Student: What surface of the target does this binder cover?

Tutor: Mostly a helical face, with nonpolar side chains among charged ones, plus a neighbouring strand. The target is a plasmid stabilization system protein from Acidicapsa dinghuensis. Every verdict on binding comes from a predicted interface, so structures and outcomes alike are computed, not measured.

Student: Here is the target: MRIRWLRQALRTLDEEATYIAADDKTAARLVVGRILEAVERLSEQPGAGRPGRVPGTRELVVRNTRYILPYRVRGDTIEILRVFHASRRPPKRW

And the starting nanobody: DVQLVESGGGLVQAGGSLRVSCAASGRTFDIRSMGWFRQAPGKEREFVAAIYWIWDVTYYADSVKGRFTISRDSAKNTVYLQMNSLKPEDTAVYYCAALNNPSKISVSEDDEDAYWGQGTQVTVSS

A model of the two together, with the target as the first chain:
């Protein structure tokens, strides 16, 4: 399946990576790599996430990180909605 | 618009090395990844390598892993592909691609968010 990153998902990826890089650039690269790898696996298994807290969405826990990827499937495309830190309170809408 | 210009292709003997480069110009601030694809005669275009622009996270096709290295110049909008231990099977036109997302998946001529160069020929003689 195809992967489409929504603009907000790209923005939150960069923001979270920048936050980590302020303390440890190597850690930031590892986390970004794990997120991107999880997205690649999602293209093979679009149902791998759990039902999302927002209706019509799913959520993938990125292993060995504190991040969750809310996403949705539209036709042959998986839309990545955010890169979201699991310690934060989720919004009502993405 | 983004313009991509490849260079550095040529003829090389098997076991040899070659470095190709791709310079991006135009509206480059939206680029999130750059990469290389290749197309041999009679075959479909296939992924070779990509790099996520900001964080230097790299991806490789299994067929080139350990032999090819993708990198970028932090001061330029330029990506490089260092190709070592070249095989006749590596013979192809090598295309540079730029994407506004960090995924390597399904970068094809149908992808509206992809920019493509004109290609550079790499020929590996036996």
């Amino acid at each position: 399946m195809r992967i489409r990153w929504l603009r907000q998902a790209l923005r939150t990826l960069d923001e979270e990576a920048t936050y980590i890089a302020a303390d440890d650039k190597t850690a930031a690269r590892l986390v970004v790599g794990r997120i991107l790898e999880a997205v690649e696996r999602l293209s093979e298994q679009p149902g791998a996430g759990r039902p999302g807290r927002v209706p019509g969405t799913r959520e993938l826990v990125v292993r060995n990180t504190r991040y969750i990827l809310p996403y949705r499937v539209r036709g042959d495309t998986i839309e990545i909605l955010r890169v979201f830190h699991a310690s934060r309170r989720p919004p009502k809408r993405w | 618009d983004v313009q991509l210009v490849e260079s550095g292709g040529g003829l090389v003997q098997a076991g040899g090395s070659l470095r190709v480069s791709c310079a991006a110009s135009g509206r480059t601030f939206d680029i999130r990844s750059m990469g290389w694809f290749r197309q041999a005669p009679g075959k479909e275009r296939e992924f070779v390598a990509a790099i996520y622009w900001i964080w230097d996270v790299t991806y490789y096709a299994d067929s080139v892993k350990g032999r090819f290295t993708i990198s970028r110049d932090s001061a330029k909008n330029t990506v490089y592909l260092q190709m070592n231990s070249l095989k006749p099977e590596d013979t192809a036109v090598y295309y540079c691609a730029a994407l506004n997302n960090p995924s390597k998946i399904s970068v094809s001529e149908d992808d509206e968010d992809a920019y493509w160069g004109q290609g550079t020929q790499v020929t590996v003689s036996s």

Numbering is sequential along each chain. The first trial changes the binder's Arg32 to His in CDR1, Val57 to Leu in CDR2, and Pro102 to Ala and Ser103 to Asn in CDR3. What happens?

Tutor: It ranks worse, so the start remains the current lead. Neither design can be placed reliably on the target, leaving no contacts to explain why.

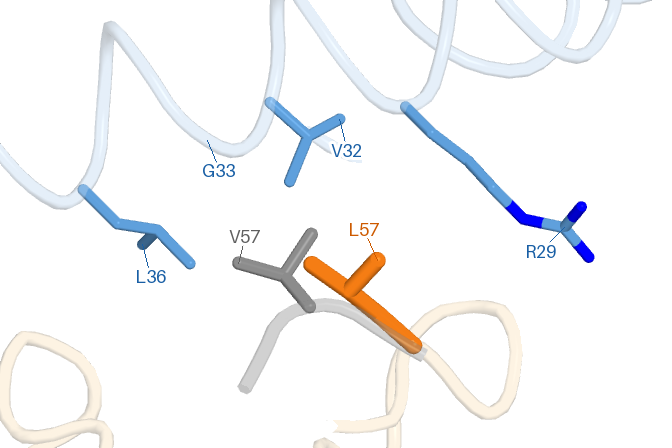
Val57 to Leu near target Val32 and Leu36, with the old side chain gray, the new one orange and target residues blue. Only one of the repeated predictions is pictured each time, with dashes for its possible hydrogen bonds; the text goes by what most predictions agree on, which may be fewer bonds.

Student: And Ser103 to Gly alone?

Tutor: The ranking holds level, and the change is dropped. With or without serine's side chain, the pose is uncertain.

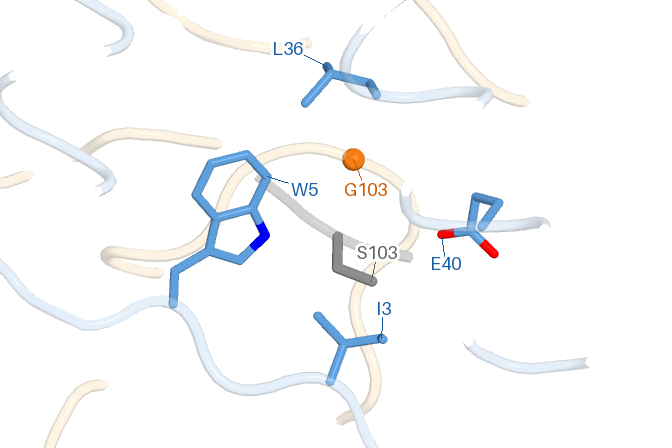
Ser103 to Gly, with target Ile3 and Trp5.

Student: What about Ile54 to Arg, in CDR2?

Tutor: The modelled interface improves, making this the current lead. A credible pose now appears, with Arg54 lying against target Asp14, forming a salt bridge to it and hydrogen bonding to target Thr18. Isoleucine's side chain can make neither bond, so arginine plausibly anchors the loop.

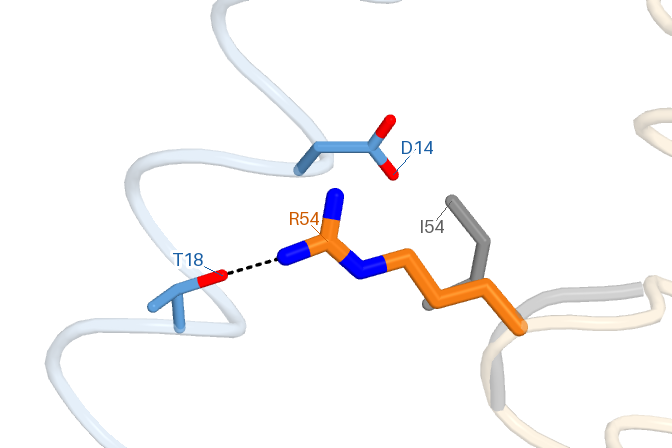
Ile54 to Arg, with target Asp14 and Thr18.

Student: And Tyr52 to Arg, in the same loop?

Tutor: Predicted affinity falls. Tyr52 rests on target Leu13, Val32 and Leu36 and hydrogen bonds to target Asp14. With arginine the pose becomes unreliable, perhaps because a charge suits that nonpolar patch poorly.

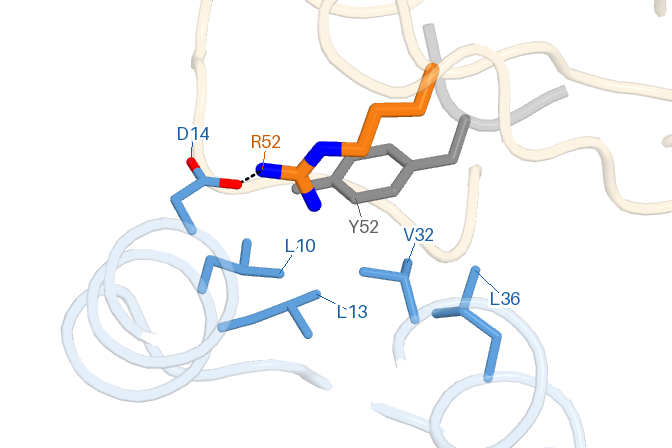
Tyr52 to Arg, with target Leu13, Asp14, Val32 and Leu36.

Student: What of Tyr52 to Phe, Val57 to Leu and Tyr59 to His in CDR2, with Ser108 to Glu in CDR3?

Tutor: That ranks worse, with no dependable pose. In the current lead, Val57 sits on target Val32, Gly33 and Leu36, Tyr59 covers target Leu36 and Glu40, and Ser108 has no regular partner. Phenylalanine lacks tyrosine's hydrogen-bonding hydroxyl, but any of the four changes could be responsible.

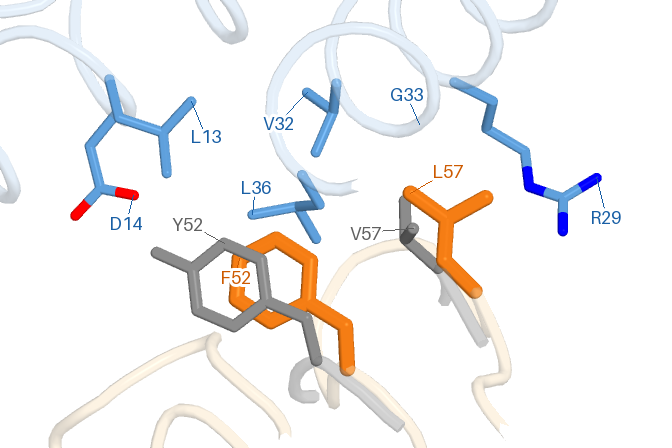
Tyr52 to Phe and Val57 to Leu, with target Asp14, Val32 and Leu36.

Student: How does Val107 to Ala fare, in CDR3?

Tutor: About the same, so valine stays. Its contact with target Ile3 disappears and the binder shifts, with Trp55 leaving target Ala28 and Asp56 gaining a backbone hydrogen bond to target Arg29. These may offset each other.

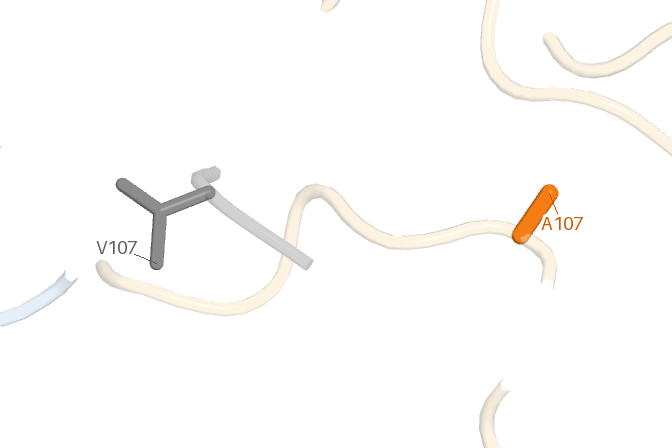
Val107 to Ala, with the old binder laid onto the new pose.

Student: And Val107 to Phe?

Tutor: Predicted affinity hardly moves, and valine stays again. The ring meets target Glu40 instead of Ile3, while binder Asn101 gains target Trp5 and binder Trp55 loses target Ala28. Position 107 seems tolerant of size.

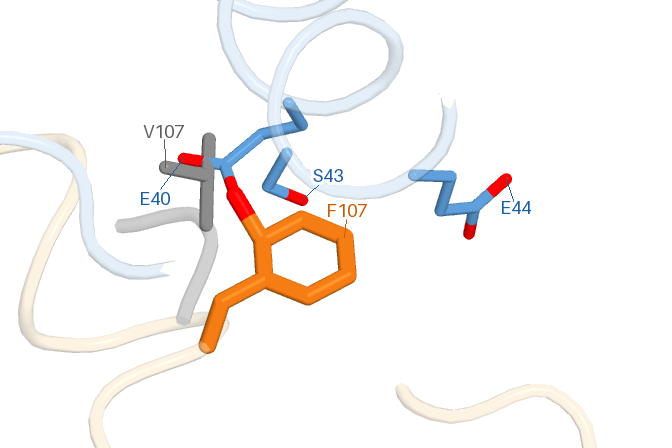
Val107 to Phe near target Glu40, with the old binder laid onto the new pose.

Student: What does Trp55 to His do, in CDR2?

Tutor: It is predicted to destabilize the complex. Trp55 hydrogen bonds to target Asp14 and spreads over target Ala17, Thr18, Ala21, Ala28 and Val32. Histidine gives no trustworthy pose, probably being too small and polar to cover that patch.

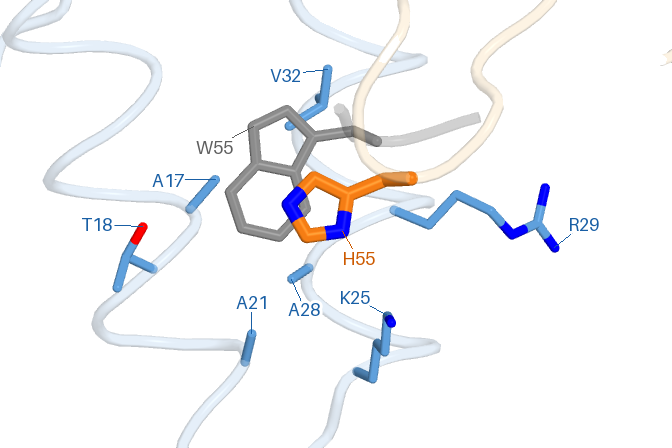
Trp55 to His, laid onto the earlier pose, near target Ala17, Thr18 and Ala21.

Student: And Ser108 to Ala?

Tutor: It ties with the current lead and is set aside. The pose moves, but neither residue keeps hold of the target, so the hydroxyl seems dispensable.

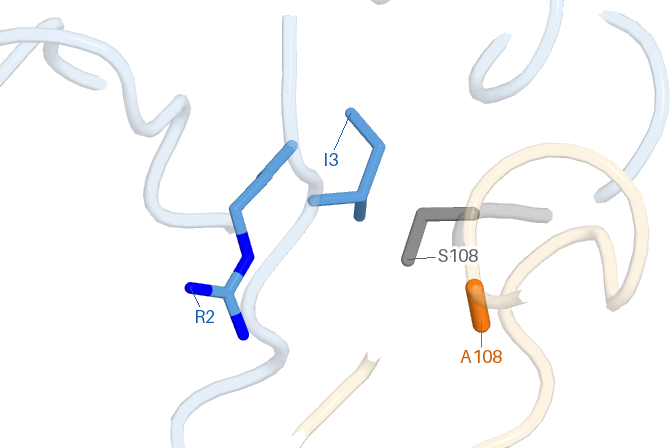
Ser108 to Ala, with target Arg2 and Ile3.

Student: Suppose Trp55 to Lys comes with Ser103 to Met, Lys104 to Tyr and Ser108 to Leu?

Tutor: The modelled interface deteriorates sharply, and the placement becomes uncertain. Beforehand, Ser103 only grazes target Arg4, Trp5 and Leu10, Lys104 sits near the like-charged target Arg4, and Ser108 is free. Losing tryptophan's broad packing is therefore the likeliest cause, though it is not isolated here.

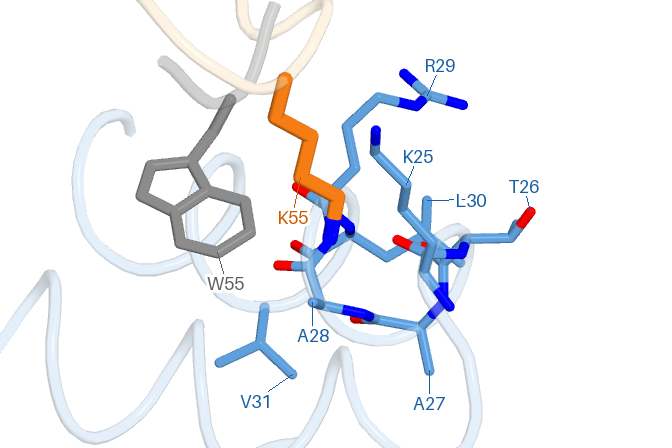
Trp55 to Lys, laid onto the earlier pose, near target Ala28 and Arg29.

Student: What about Arg54 to Asp and Tyr59 to Leu, with CDR3's Asn101 to Met and Ser108 to Leu?

Tutor: It ranks far worse, without a convincing pose. Aspartate would face target Asp14 with a like charge in place of a salt bridge, and Tyr59's ring is lost from target Leu36 and Glu40. Both may matter more than Asn101, which merely brushes target Trp5, but the effects cannot be separated.

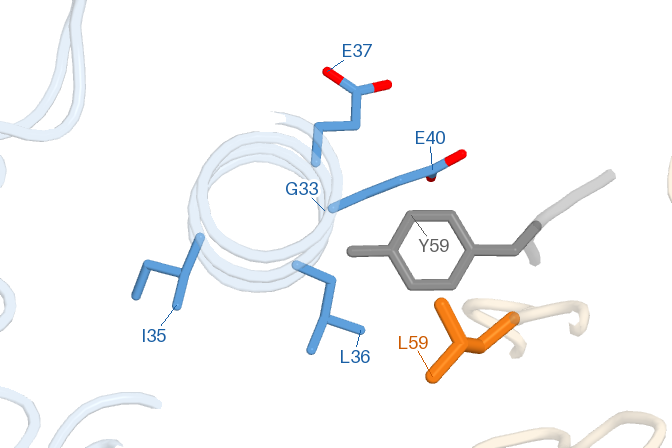
Tyr59 to Leu, with target Leu36, Glu37 and Glu40.

Student: And Thr58 to Pro, in CDR2?

Tutor: Predicted affinity rises greatly, and this becomes the current lead. Threonine has no lasting contact, and proline only skims target Arg29. However, the binder resettles: Asp56 gains a backbone hydrogen bond to target Arg29, while Asn101 meets target Arg4 and hydrogen bonds to target Trp5's backbone. Proline restricts the backbone, so it may hold CDR2 in a favorable shape.

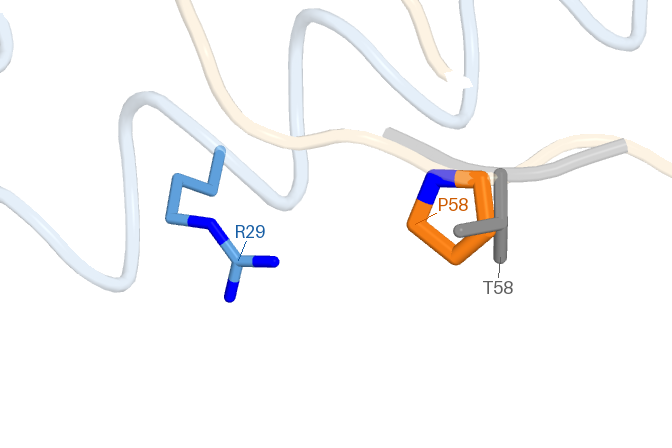
Thr58 to Pro, with target Arg29.

Student: What follows from Ile105 to Leu, in CDR3?

Tutor: No real difference in rank, so the current lead stands. Isoleucine lies against target Arg2 and Ser43, whereas leucine just reaches target Glu40 and Ser43. That packing apparently contributes little.

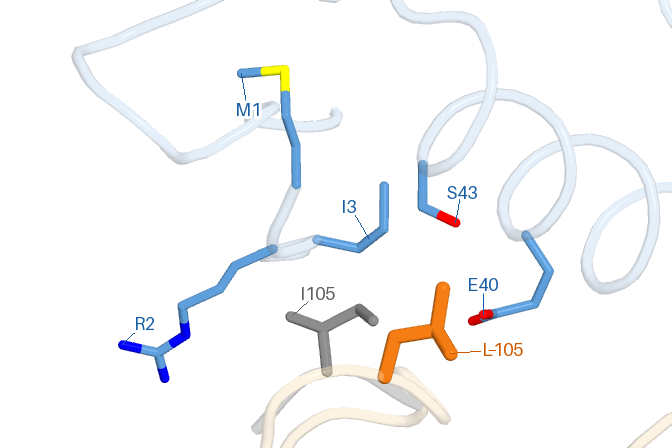
Ile105 to Leu, with target Arg2, Glu40 and Ser43.

Student: And Arg32 to His by itself?

Tutor: It ranks level and is not adopted. Arginine's packing against target Leu10 and salt bridge to target Asp14 vanish. As the pose shifts, Asn101 loses its contacts, Tyr52 gains target Val32, and framework Glu46 nears the like-charged target Glu44. The contacts do not explain why these losses cost so little.

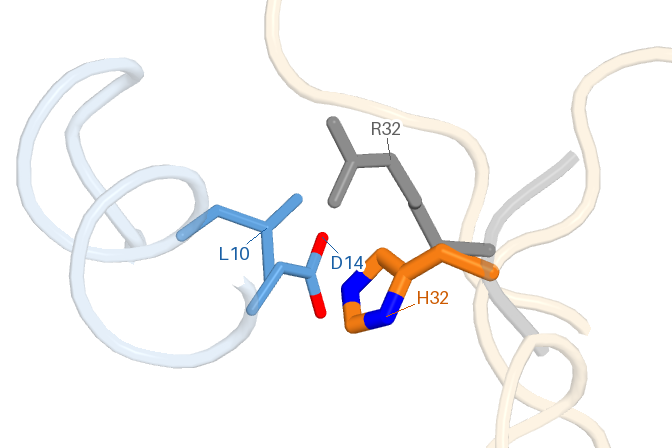
Arg32 to His, with target Leu10 and Asp14.

Student: What if Arg32 to His and Ile105 to Leu join Leu99 to Phe and Asn100 to Leu, in CDR3?

Tutor: Together they are predicted to stabilize the complex, and all four enter the current lead. His32 keeps target Leu10 without the salt bridge, and Leu105 trades target Arg2 and Ser43 for a light touch on target Arg7. Position 100 loses its faint contact with target Leu10, and position 99 has no steady partner either way. In the shifted pose, Pro102 gains target Arg7 while Asn101 releases target Arg4 and Trp5. CDR3 may be reshaped, but no single change can take the credit.

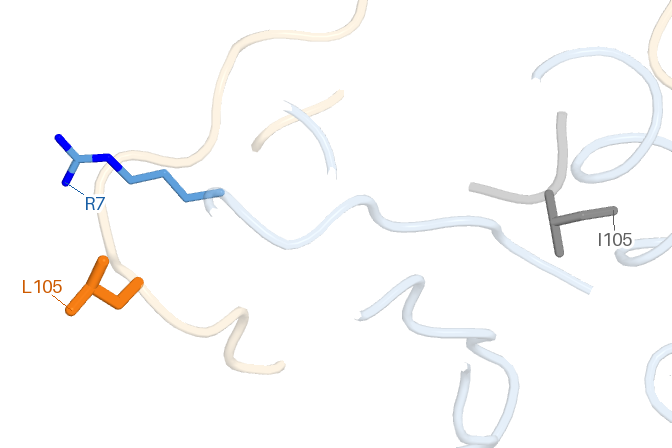
Ile105 to Leu near target Arg7, with the old binder laid onto the new pose.

Student: How about Asp111 to Tyr, also in CDR3?

Tutor: The modelled interface deteriorates. Asp111's backbone hydrogen bond to target Arg4 gives way to ring packing against target Arg4 and Leu6, and the binder moves, bringing Pro102 onto target Leu10. An acidic residue may suit this positive neighbourhood better than extra bulk.

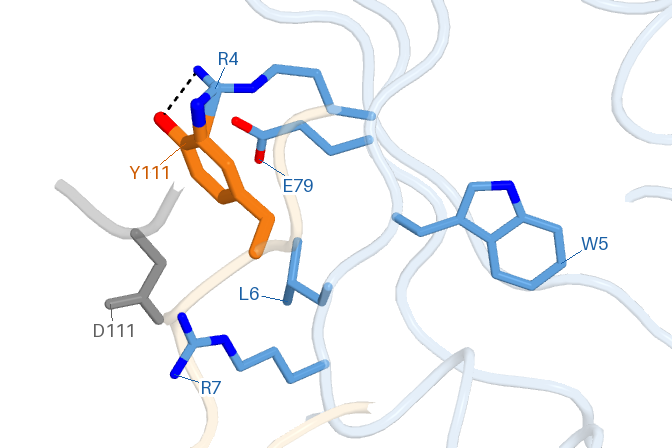
Asp111 to Tyr near target Arg4 and Leu6, with the old binder laid onto the new pose.

Student: And Val57 to Ile, Pro58 to Ser, Ser103 to Asn and Lys104 to Asp?

Tutor: Predicted affinity falls steeply, and no reliable pose remains. In the current lead, Val57 nestles against target Arg29 and Val32, Pro58 grazes that arginine, and Ser103 and Lys104 brush target Arg7. Losing proline's rigidity or crowding position 57 could be responsible, though neither is isolated.

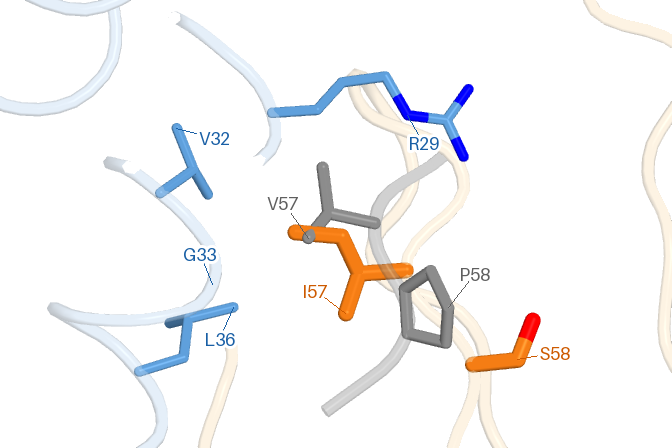
Val57 to Ile and Pro58 to Ser, with target Arg29 and Val32.

Student: What about Pro102 to Gly?

Tutor: It ranks worse. Proline's ring rests on target Leu6 and Arg7, while glycine makes a backbone hydrogen bond to that arginine, and Tyr52 picks up target Leu10. Lost packing and added flexibility probably outweigh those gains.

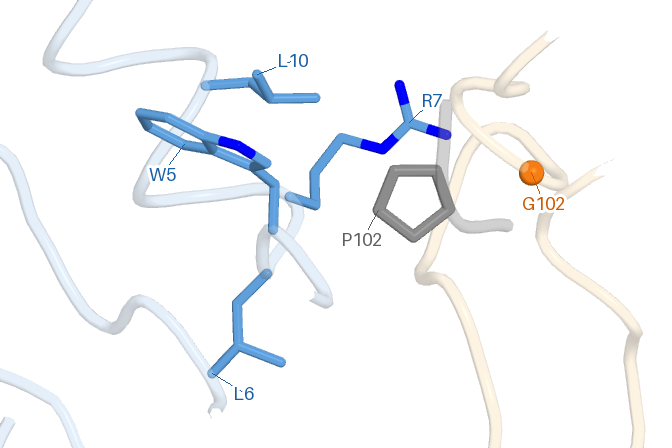
Pro102 to Gly, with target Leu6 and Arg7.

Student: Which design is best overall?

Tutor: The one carrying Arg32 to His, Ile54 to Arg, Thr58 to Pro, Leu99 to Phe, Asn100 to Leu and Ile105 to Leu. It ranks far better than the start, and its interface is confidently predicted.

Its sequence is: DVQLVESGGGLVQAGGSLRVSCAASGRTFDIHSMGWFRQAPGKEREFVAAIYWRWDVPYYADSVKGRFTISRDSAKNTVYLQMNSLKPEDTAVYYCAAFLNPSKLSVSEDDEDAYWGQGTQVTVSS

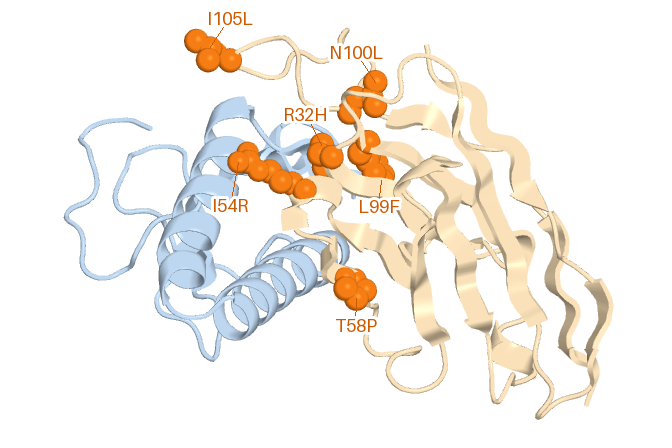
The final complex, with the target pale blue, the binder pale orange and side chains that differ from the start as orange spheres.

Student: So what does this target want from a binder?

Tutor: The predictions favor an interface carried by CDR2. Positive Arg54 pairs with target Asp14, while the aromatics Tyr52 and Trp55 hydrogen bond to that same aspartate and cover nonpolar helix surface. Val57 and Tyr59 extend the packing, and Pro58 probably sets the loop's shape.

In CDR3, they favor Pro102 against target Leu6 and Arg7, and Asp111 beside target Arg4. Framework Asp62 and Lys65 add modelled salt bridges to target Arg41 and Glu37 respectively, though no trial tests them. Binder positions 105, 107 and 108 tolerate the single changes tried.

They disfavor arginine at binder position 52, a smaller polar residue at 55, glycine at 102 and tyrosine at 111. On the weaker evidence of combined changes, an acid at 54 and extra bulk at 57 also look worth avoiding.